Substitutions in a minibinder against the adhesin AFA-III

AFA-III is an afimbrial adhesin that Escherichia coli uses to attach to host cells. The site examined here was a face of beta strands and their adjoining loops, approached by an 85-residue helical minibinder.

Target sequence: HHHHHHGLVPRGSEECQVRVGDLTVAKTRGQLTDAAPIGPVTVQALGCNARQVALKADTDNFEQGKFFLISDNNRDKLYVNIRPMDNSAWTTDNGVFYKNDVGSWGGTIGIYVDGQQTNTPPGNYTLTLTGGYWAKDNKQGFTPSGTTGTTKLTVT

Starting binder: MSSSSSEEYKKKLEKLEKLLNEIEEILEEKREEIEELEEEEKESIKSFFSSFKLVYKMFKADEDYAVSNLDSLREQLLIFKEYLQ

Computed backbone of the complex, before any changes:
């Protein structure tokens, strides 16, 4: 049955919701350089006034301090850097990319090829980011709350 | 040049523009409610919509990017529209 939602934002301790958009892109191998981002990922974080908004990469998309898209056969990696496309300050810690200040946030996150990777084998590459929030001070780490967004790149 | 791909692009872009206009109308209708929200919530709503308008402008400038991502952006806007109501 229909829910009666007359507020714009749900209130309470579970209201921080971080929605992460999907991104689908095609590139040739020669275009896999740091000259331009793969593309923007939209993020909407609401109800996060006392939370640090965060995105966590799947364990298959992060290793030894580096983010990467992984090919469908799980053999090939395209290394990337993740950065906000506004001037907000974010930090990466162990596969979690989090906003330094508390508060709700809306904007785009850029996915940038790390250096020049023009020898990347053709194929389908995926990076999955889950929205949530970060709690560094109590060592709780990342708490998922929101949606998961998938970046899909076809390399030819 | 594929005319069916260009035609599909134009139809999807038109639907997205209509959705953006609908959301802008909702934001105007709910102006007083939005002003009663805490400052961070107001800023998040306004900045998110501005971010979508920027992505929409990128769609208009780059057809290949737009064709690949129009459905995803439309879905995000529908979720945002539902949230506002």
């Amino acid at each position: 049955h229909h829910h009666h939602h007359h507020g714009l934002v749900p209130r309470g301790s579970e209201e921080c919701q971080v929605r992460v958009g999907d991104l689908t892109v095609a590139k040739t191998r020669g275009q896999l350089t740091d000259a331009a981002p793969i593309g923007p990922v939209t993020v909407q974080a609401l109800g996060c006034n006392a939370r640090q908004v965060a995105l966590k990469a799947d364990t298959d998309n992060f290793e030894q301090g580096k983010f990467f898209l992984i090919s469908d056969n799980n053999r090939d990696k395209l290394y990337v850097n993740i950065r906000p496309m506004d001037n907000s300050a974010w930090t990466t810690d162990n596969g979690v990319f989090y906003k330094n200040d508390v508060g709700s946030w809306g904007g785009t996150i850029g996915i940038y090829v790390d250096g020049q990777q023009t020898n990347t084998p053709p194929g389908n590459y995926t990076l999955t980011l889950t929205g949530g929030y970060w709690a560094k001070d109590n060592k709780q780490g990342f708490t998922p709350s929101g949606t998961t967004g998938t970046t899909k790149l076809t390399v030819t | 040049m594929s005319s069916s791909s260009s035609e599909e692009y134009k139809k999807k872009l038109e639907k997205l523009e209509k959705l953006l206009n609908e959301i802008e109308e909702i934001l105007e209708e709910k102006r007083e409610e939005i002003e009663e929200l805490e400052e961070e919530e107001k800023e998040s709503i306004k900045s998110f919509f501005s971010s979508f308008k920027l992505v929409y402008k990128m769609f208009k400038a780059d057809e290949d990017y737009a064709v690949s991502n129009l459905d995803s952006l439309r879905e995000q806007l529908l979720i945002f529209k539902e949230y506002l109501q």

At the start, the binder's second helix lay against target Val43 to Ala45 and Ser104 to Gly107, while its third ran past target Arg19 to Thr24. Its first helix touched target Leu8, in what appears to be a purification tag. All structures and binding effects described here were computed and would need testing by experiment. Every substitution was made in the binder, starting from the running best.

The first design, I79D+F80Q, had much stronger predicted binding than the start. Binder Ile79 had rested against target Arg19, and Phe80 against target Gln44. The new aspartate only grazed Arg19, and the glutamine lay loosely near target Arg19, Thr42 and Gln44. Polar groups may suit this polar patch better than hydrocarbon, although such light contacts hardly explain the gain. Elsewhere, binder Glu40 and Glu41 gained hydrogen bonds to the backbone of target Asn49 and Gly47. Both substitutions were carried forward.

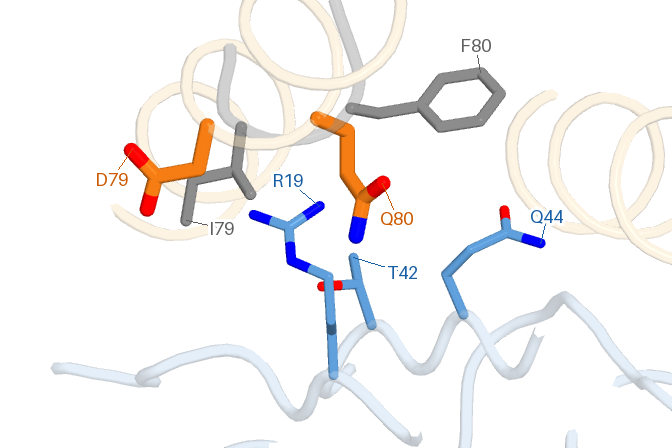
I79D+F80Q near target Arg19, Thr42 and Gln44, with the old binder laid onto the new pose, old side chains gray, new ones orange and target residues blue. Each close-up shows one of several predicted models, with close polar atoms joined by dashes; the description keeps to bonds found in a majority of the models.

With F48L+N69D, predicted affinity was lower than for the running best. Binder Phe48 had covered target Thr42 to Gln44, Gly106 and Gly107, and had formed a backbone hydrogen bond with Gly106. Leucine reached only Gln44 and Gly106. Glycines leave a strand's backbone exposed, which probably favors a broad, flat ring. Binder residue 69 also traded its backbone partner, target Ile38, for Thr24, so either substitution could have contributed. Neither was kept.

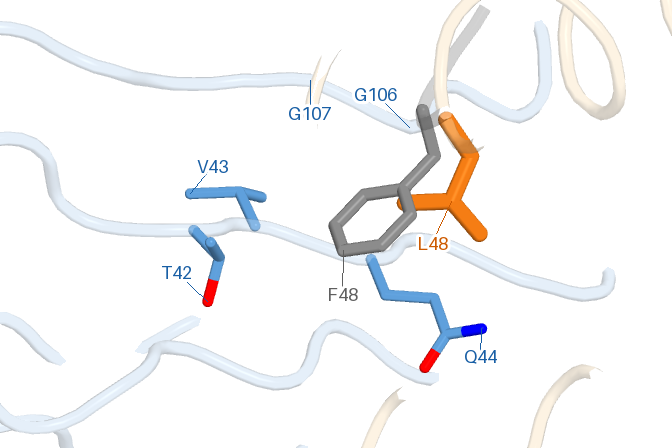
F48L beside target Thr42, Val43, Gln44, Gly106 and Gly107.

S44T+F48M was predicted to bind far more weakly. Binder Ser44 had hydrogen-bonded to target Gln44 and the backbone of Ala45, Trp105 and Gly106. Threonine bonded instead to the backbone of target Ser104, while methionine, like leucine, covered only Gln44 and Gly106. The binder shifted, and its Glu40 and Glu41 lost their backbone bonds. Threonine's extra methyl may have crowded a tight space, but its effect could not be separated from the loss of the ring.

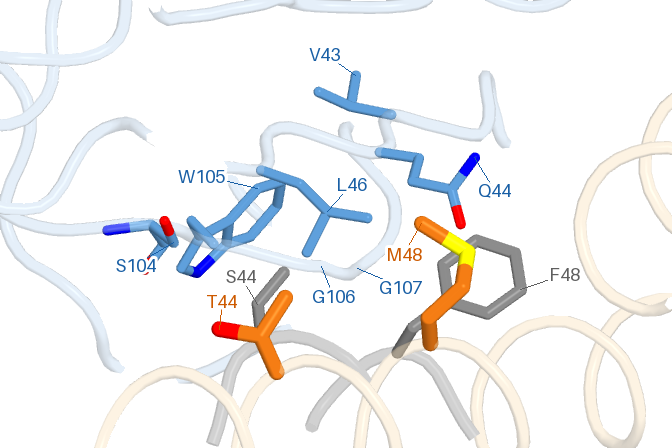
S44T+F48M among target Val43, Gln44, Leu46 and Ser104 to Gly107.

Predicted binding was also much weaker for L54E+Q80N. Binder Leu54 had brushed target Met85, whereas glutamate found no lasting partner. Shortening binder Gln80 to asparagine left only a faint contact with target Gln44. These small local changes did not account well for the drop, though hydrogen bonds from binder Glu40, Ser44 and Ser47 disappeared too.

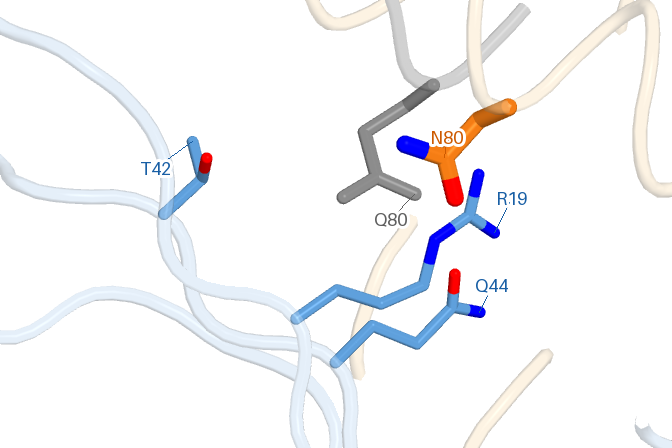
Q80N near target Arg19, Thr42 and Gln44.

E41L+I45R gave far lower predicted affinity, and the binder could not be placed reliably. Binder Glu41 had lain against target Val9 and Leu46 while hydrogen-bonding to Ser104 and the backbone of Gly47. A leucine side chain cannot make such bonds. Arginine also put a long, charged group where binder Ile45 had lightly touched target Leu8, Gln44 and Leu46. Either mismatch could have mattered.

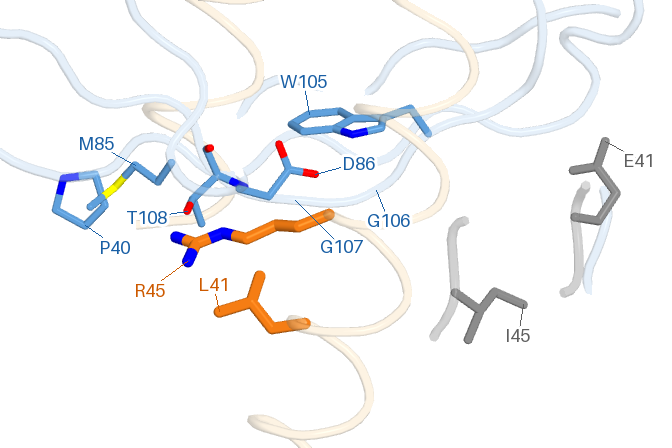
E41L+I45R laid onto the earlier pose, with target Pro40, Met85, Asp86 and Trp105 to Thr108 drawn.

For Y65W+S72M, predicted binding was far weaker, again with no dependable model of the complex. Binder Tyr65 had sat against target Ala36, Pro37 and Gly39, and Ser72 had hydrogen-bonded to the backbone of target Thr24. Both replacements were larger, and methionine had no hydroxyl to offer, so crowding or a lost bond were plausible causes.

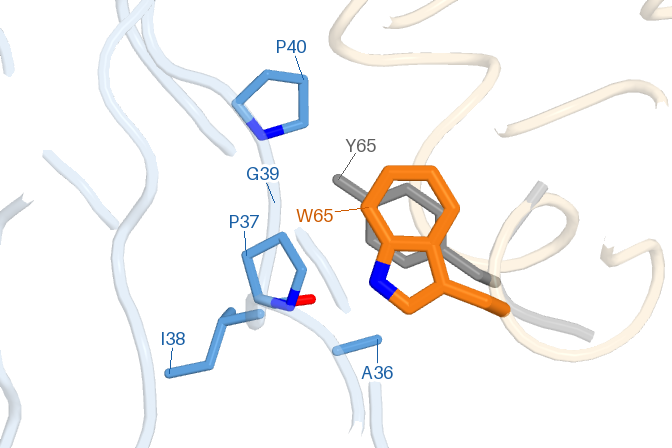
Y65W laid onto the earlier pose beside target Ala36 to Pro40.

K30D+L73N lowered predicted affinity. Binder Lys30 had leaned on target Leu8, presumably through its long hydrocarbon stem, and the short aspartate lost that contact. Binder residue 73 remained peripheral, skimming target Asp22 and Thr42 rather than Pro40 and Thr42. The binder moved, its Glu40 and Ser44 gave up hydrogen bonds, and the pair was not kept.

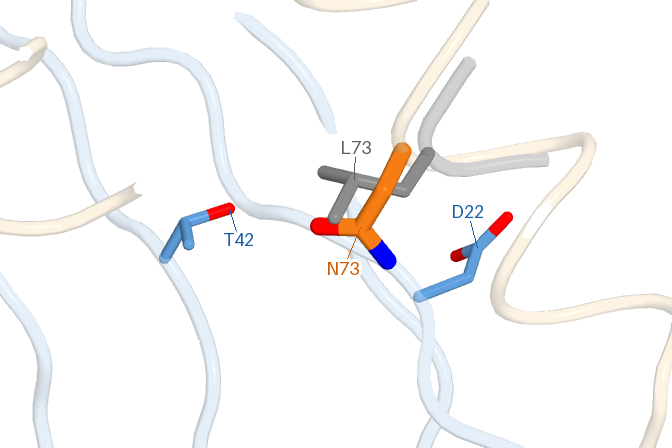
L73N near target Asp22 and Thr42, with the old binder laid onto the new pose.

E33H+E40R was predicted to bind much more weakly, and its position on the target was uncertain. Binder Glu33 had touched target Leu8, and Glu40 had hydrogen-bonded to the backbone of target Asn49. If that bond relied on a carboxylate accepting from a backbone NH, arginine, a donor, could not have replaced it. The histidine's share was unknown.

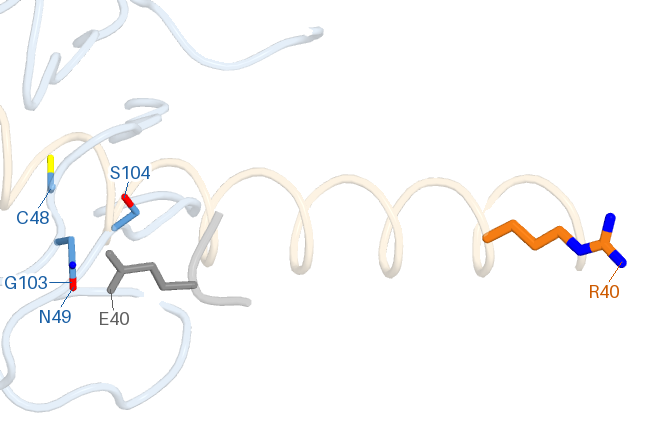
E40R laid onto the earlier pose near target Cys48, Asn49, Gly103 and Ser104.

Y83T+L84V had weaker predicted binding. Binder Tyr83 had lain against target Arg19, and threonine hydrogen-bonded to it instead. Valine at binder position 84 met target Leu8 more fully than leucine had. These apparent gains came with the loss of binder Glu40's bond to target Asn49 and binder Met58's contact with target Met85. A new hydrogen bond may not repay the removal of an aromatic surface.

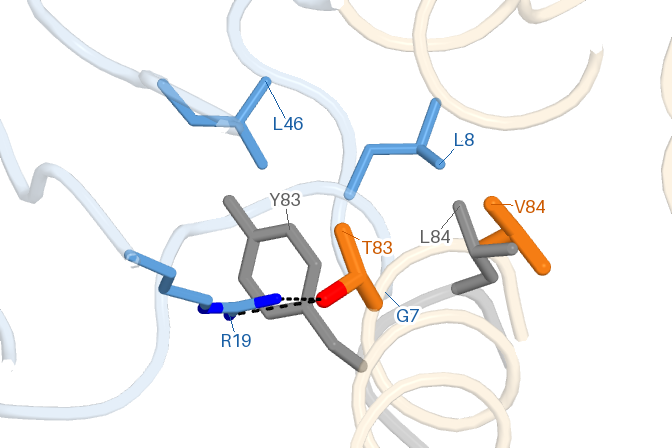
Y83T+L84V near target Gly7, Leu8, Arg19 and Leu46, with the old binder laid onto the new pose.

Predicted affinity was much lower with E33I+S44G, which yielded no trustworthy bound arrangement. Isoleucine replaced the binder glutamate beside target Leu8. Glycine removed the Ser44 hydroxyl from its place between target Ala45 and Gly106, and may also have loosened the helix. Together with the threonine design, this suggested a need for a small polar side chain, though neither change was tested alone.

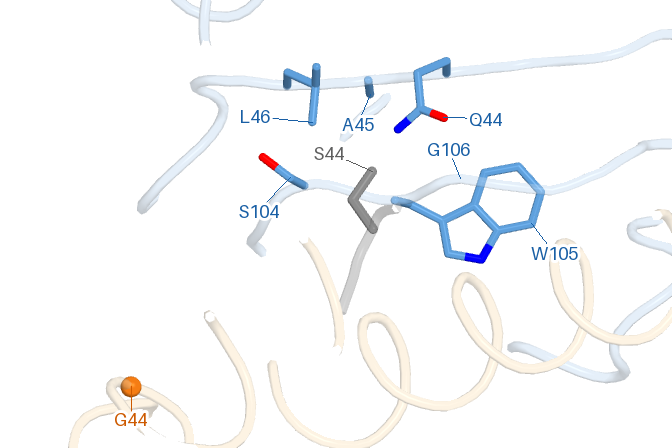
S44G laid onto the earlier pose between target Gln44 to Leu46 and Ser104 to Gly106.

F48T+Q76N made predicted binding far weaker and left the binder's placement unresolved. Threonine was too small to cover the strand surface as binder Phe48 had. Asparagine shortened binder Gln76, which had hydrogen-bonded to target Thr42 and the backbone of Asp22, Pro40 and Thr42. The earlier replacements of Phe48 cast suspicion on the missing ring, but this design could not apportion the loss.

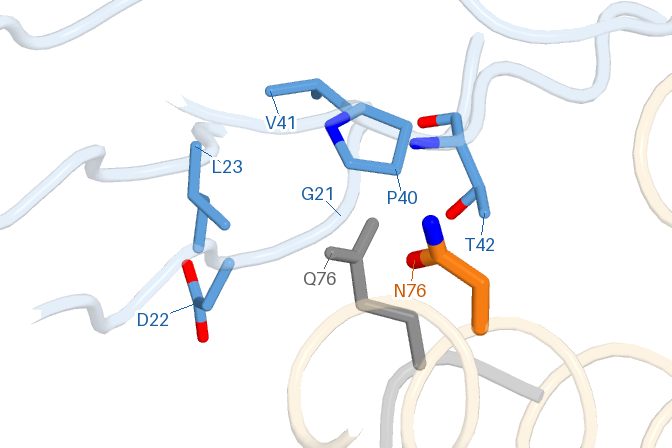
Q76N laid onto the earlier pose near target Gly21 to Leu23 and Pro40 to Thr42.

E40D+E41D was predicted to bind much more tightly. Binder Asp40 kept the backbone bond to target Asn49, added hydrogen bonds to the side chain and backbone of Ser104, and touched Gly103. Binder Asp41 retained all of the glutamate's partners. The shorter side chains kept their charge and probably fitted these loops more closely, with less flexibility to lose on binding. Binder Gln80 also gained a bond to target Gln44. The pair joined I79D+F80Q in the running best.

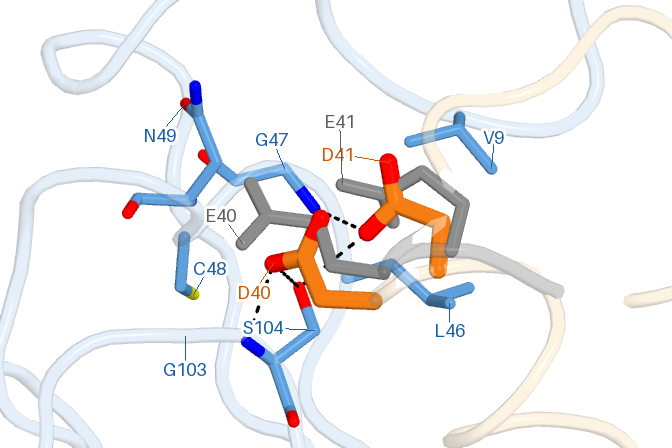
E40D+E41D beside target Val9, Leu46 to Asn49, Gly103 and Ser104.

Against this new running best, D41L+L54I had far lower predicted affinity. Leucine lost binder Asp41's hydrogen bonds to target Gly47 and Ser104 and only grazed Leu46, while binder Ile54 made fuller contact with target Met85. Both designs with leucine at position 41 had now fared poorly, suggesting that hydrogen bonding mattered more there than matching the hydrophobic neighbors.

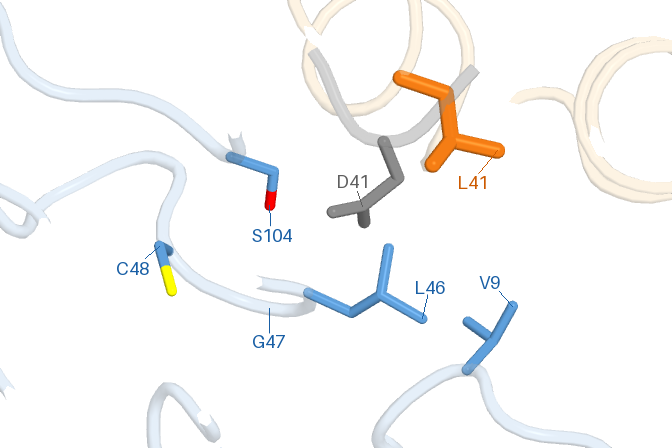
D41L near target Val9, Leu46 to Cys48 and Ser104.

With I45P+Y83T, predicted binding was weaker. Binder Ile45 had touched target Leu46, while Tyr83 had touched target Arg19 and Leu46 and bonded to the backbone of Leu8. Neither replacement held a steady contact, and the binder shifted. Proline may have distorted the second helix, though threonine at position 83 had also accompanied a loss before.

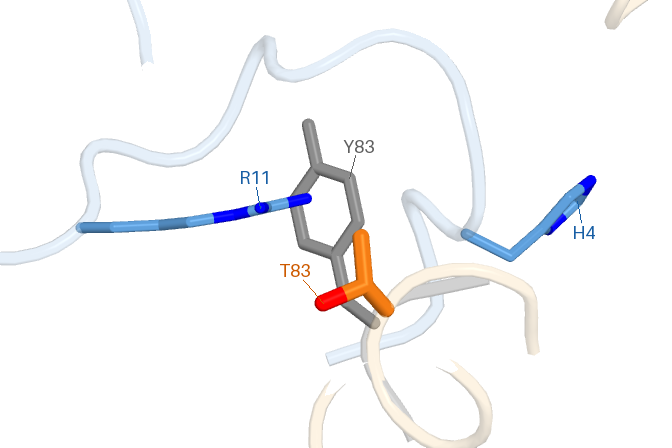
Y83T with target His4 and Arg11, the old binder laid onto the new pose.

Y65E+Q80E left predicted affinity essentially unchanged. Binder Glu65 exchanged the tyrosine's contacts with target Ala36 and Pro37 for a salt bridge to Lys27. Binder Glu80 exchanged a hydrogen bond to target Gln44 for a salt bridge to Arg19. Exposed charge pairs compete with water, and these may merely have offset what they replaced. The running best stayed as it was.

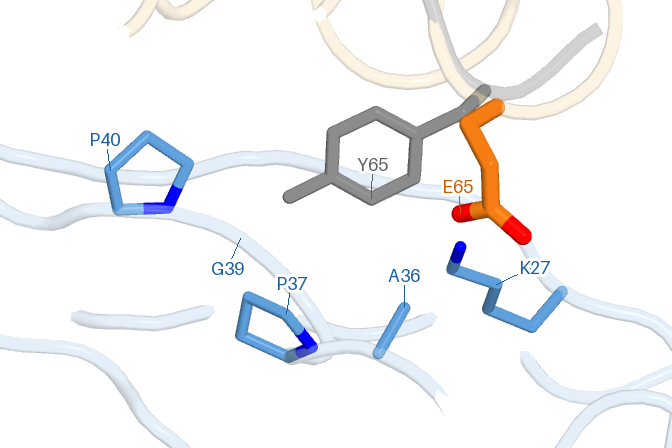
Y65E near target Lys27, Ala36, Pro37, Gly39 and Pro40.

F59Y+Q76N was predicted to bind more tightly. Binder Phe59 had lacked a steady partner, and tyrosine just reached target Pro40. Binder Asn76 kept the backbone bond to target Asp22 and contact with Thr42, but lost the glutamine's other bonds. Elsewhere, binder Ser68 gained a bond to the backbone of target Ala26 and binder Ile45 reached target Leu8, while binder Ser44 and Phe48 lost some hydrogen bonds. The contacts did not clearly explain the improvement. They did show that asparagine could fit here, making F48T the likelier cause of the earlier loss. Both substitutions were kept.

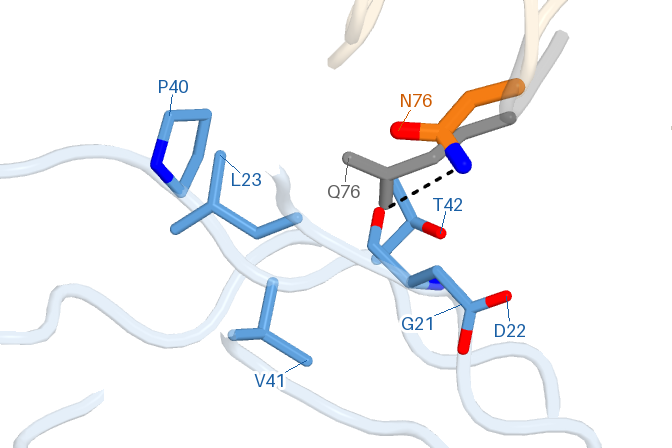
Q76N near target Gly21 to Leu23 and Pro40 to Thr42.

The best design overall was therefore E40D+E41D+F59Y+Q76N+I79D+F80Q, with a confidently modelled interface and much stronger predicted binding than the start.

Final binder: MSSSSSEEYKKKLEKLEKLLNEIEEILEEKREEIEELEEDDKESIKSFFSSFKLVYKMYKADEDYAVSNLDSLRENLLDQKEYLQ

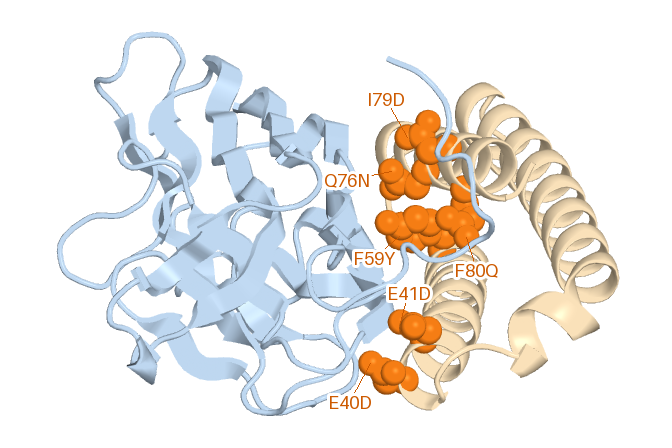
The final complex, with the target pale blue, the binder pale orange and side chains that differ from the start as orange spheres.

Because substitutions came in pairs, preferences at single positions remain inferences. The predictions favored short acidic side chains at binder positions 40 and 41, facing target Gly47, Asn49 and Ser104. They favored serine at 44 between the target's strands, and phenylalanine at 48 over target Thr42 to Gln44, Gly106 and Gly107. On the third helix, they supported serine at 72 and an amide at 76 to meet the backbone of target Thr24 and Asp22, with polar residues at 79 and 80 and tyrosine at 83 near target Arg19. Binder contacts with target Leu8 and Val9 deserve caution, since the native adhesin would lack the apparent tag.

The predictions argued against arginine at binder position 40, leucine at 41, threonine or glycine at 44, arginine or proline at 45, any of the non-aromatic replacements tried at 48, and added bulk at 65 and 72 together. Added salt bridges brought no net gain. What they favored was compact polar groups meeting the target's exposed backbone, around a flat aromatic ring lying across its strands.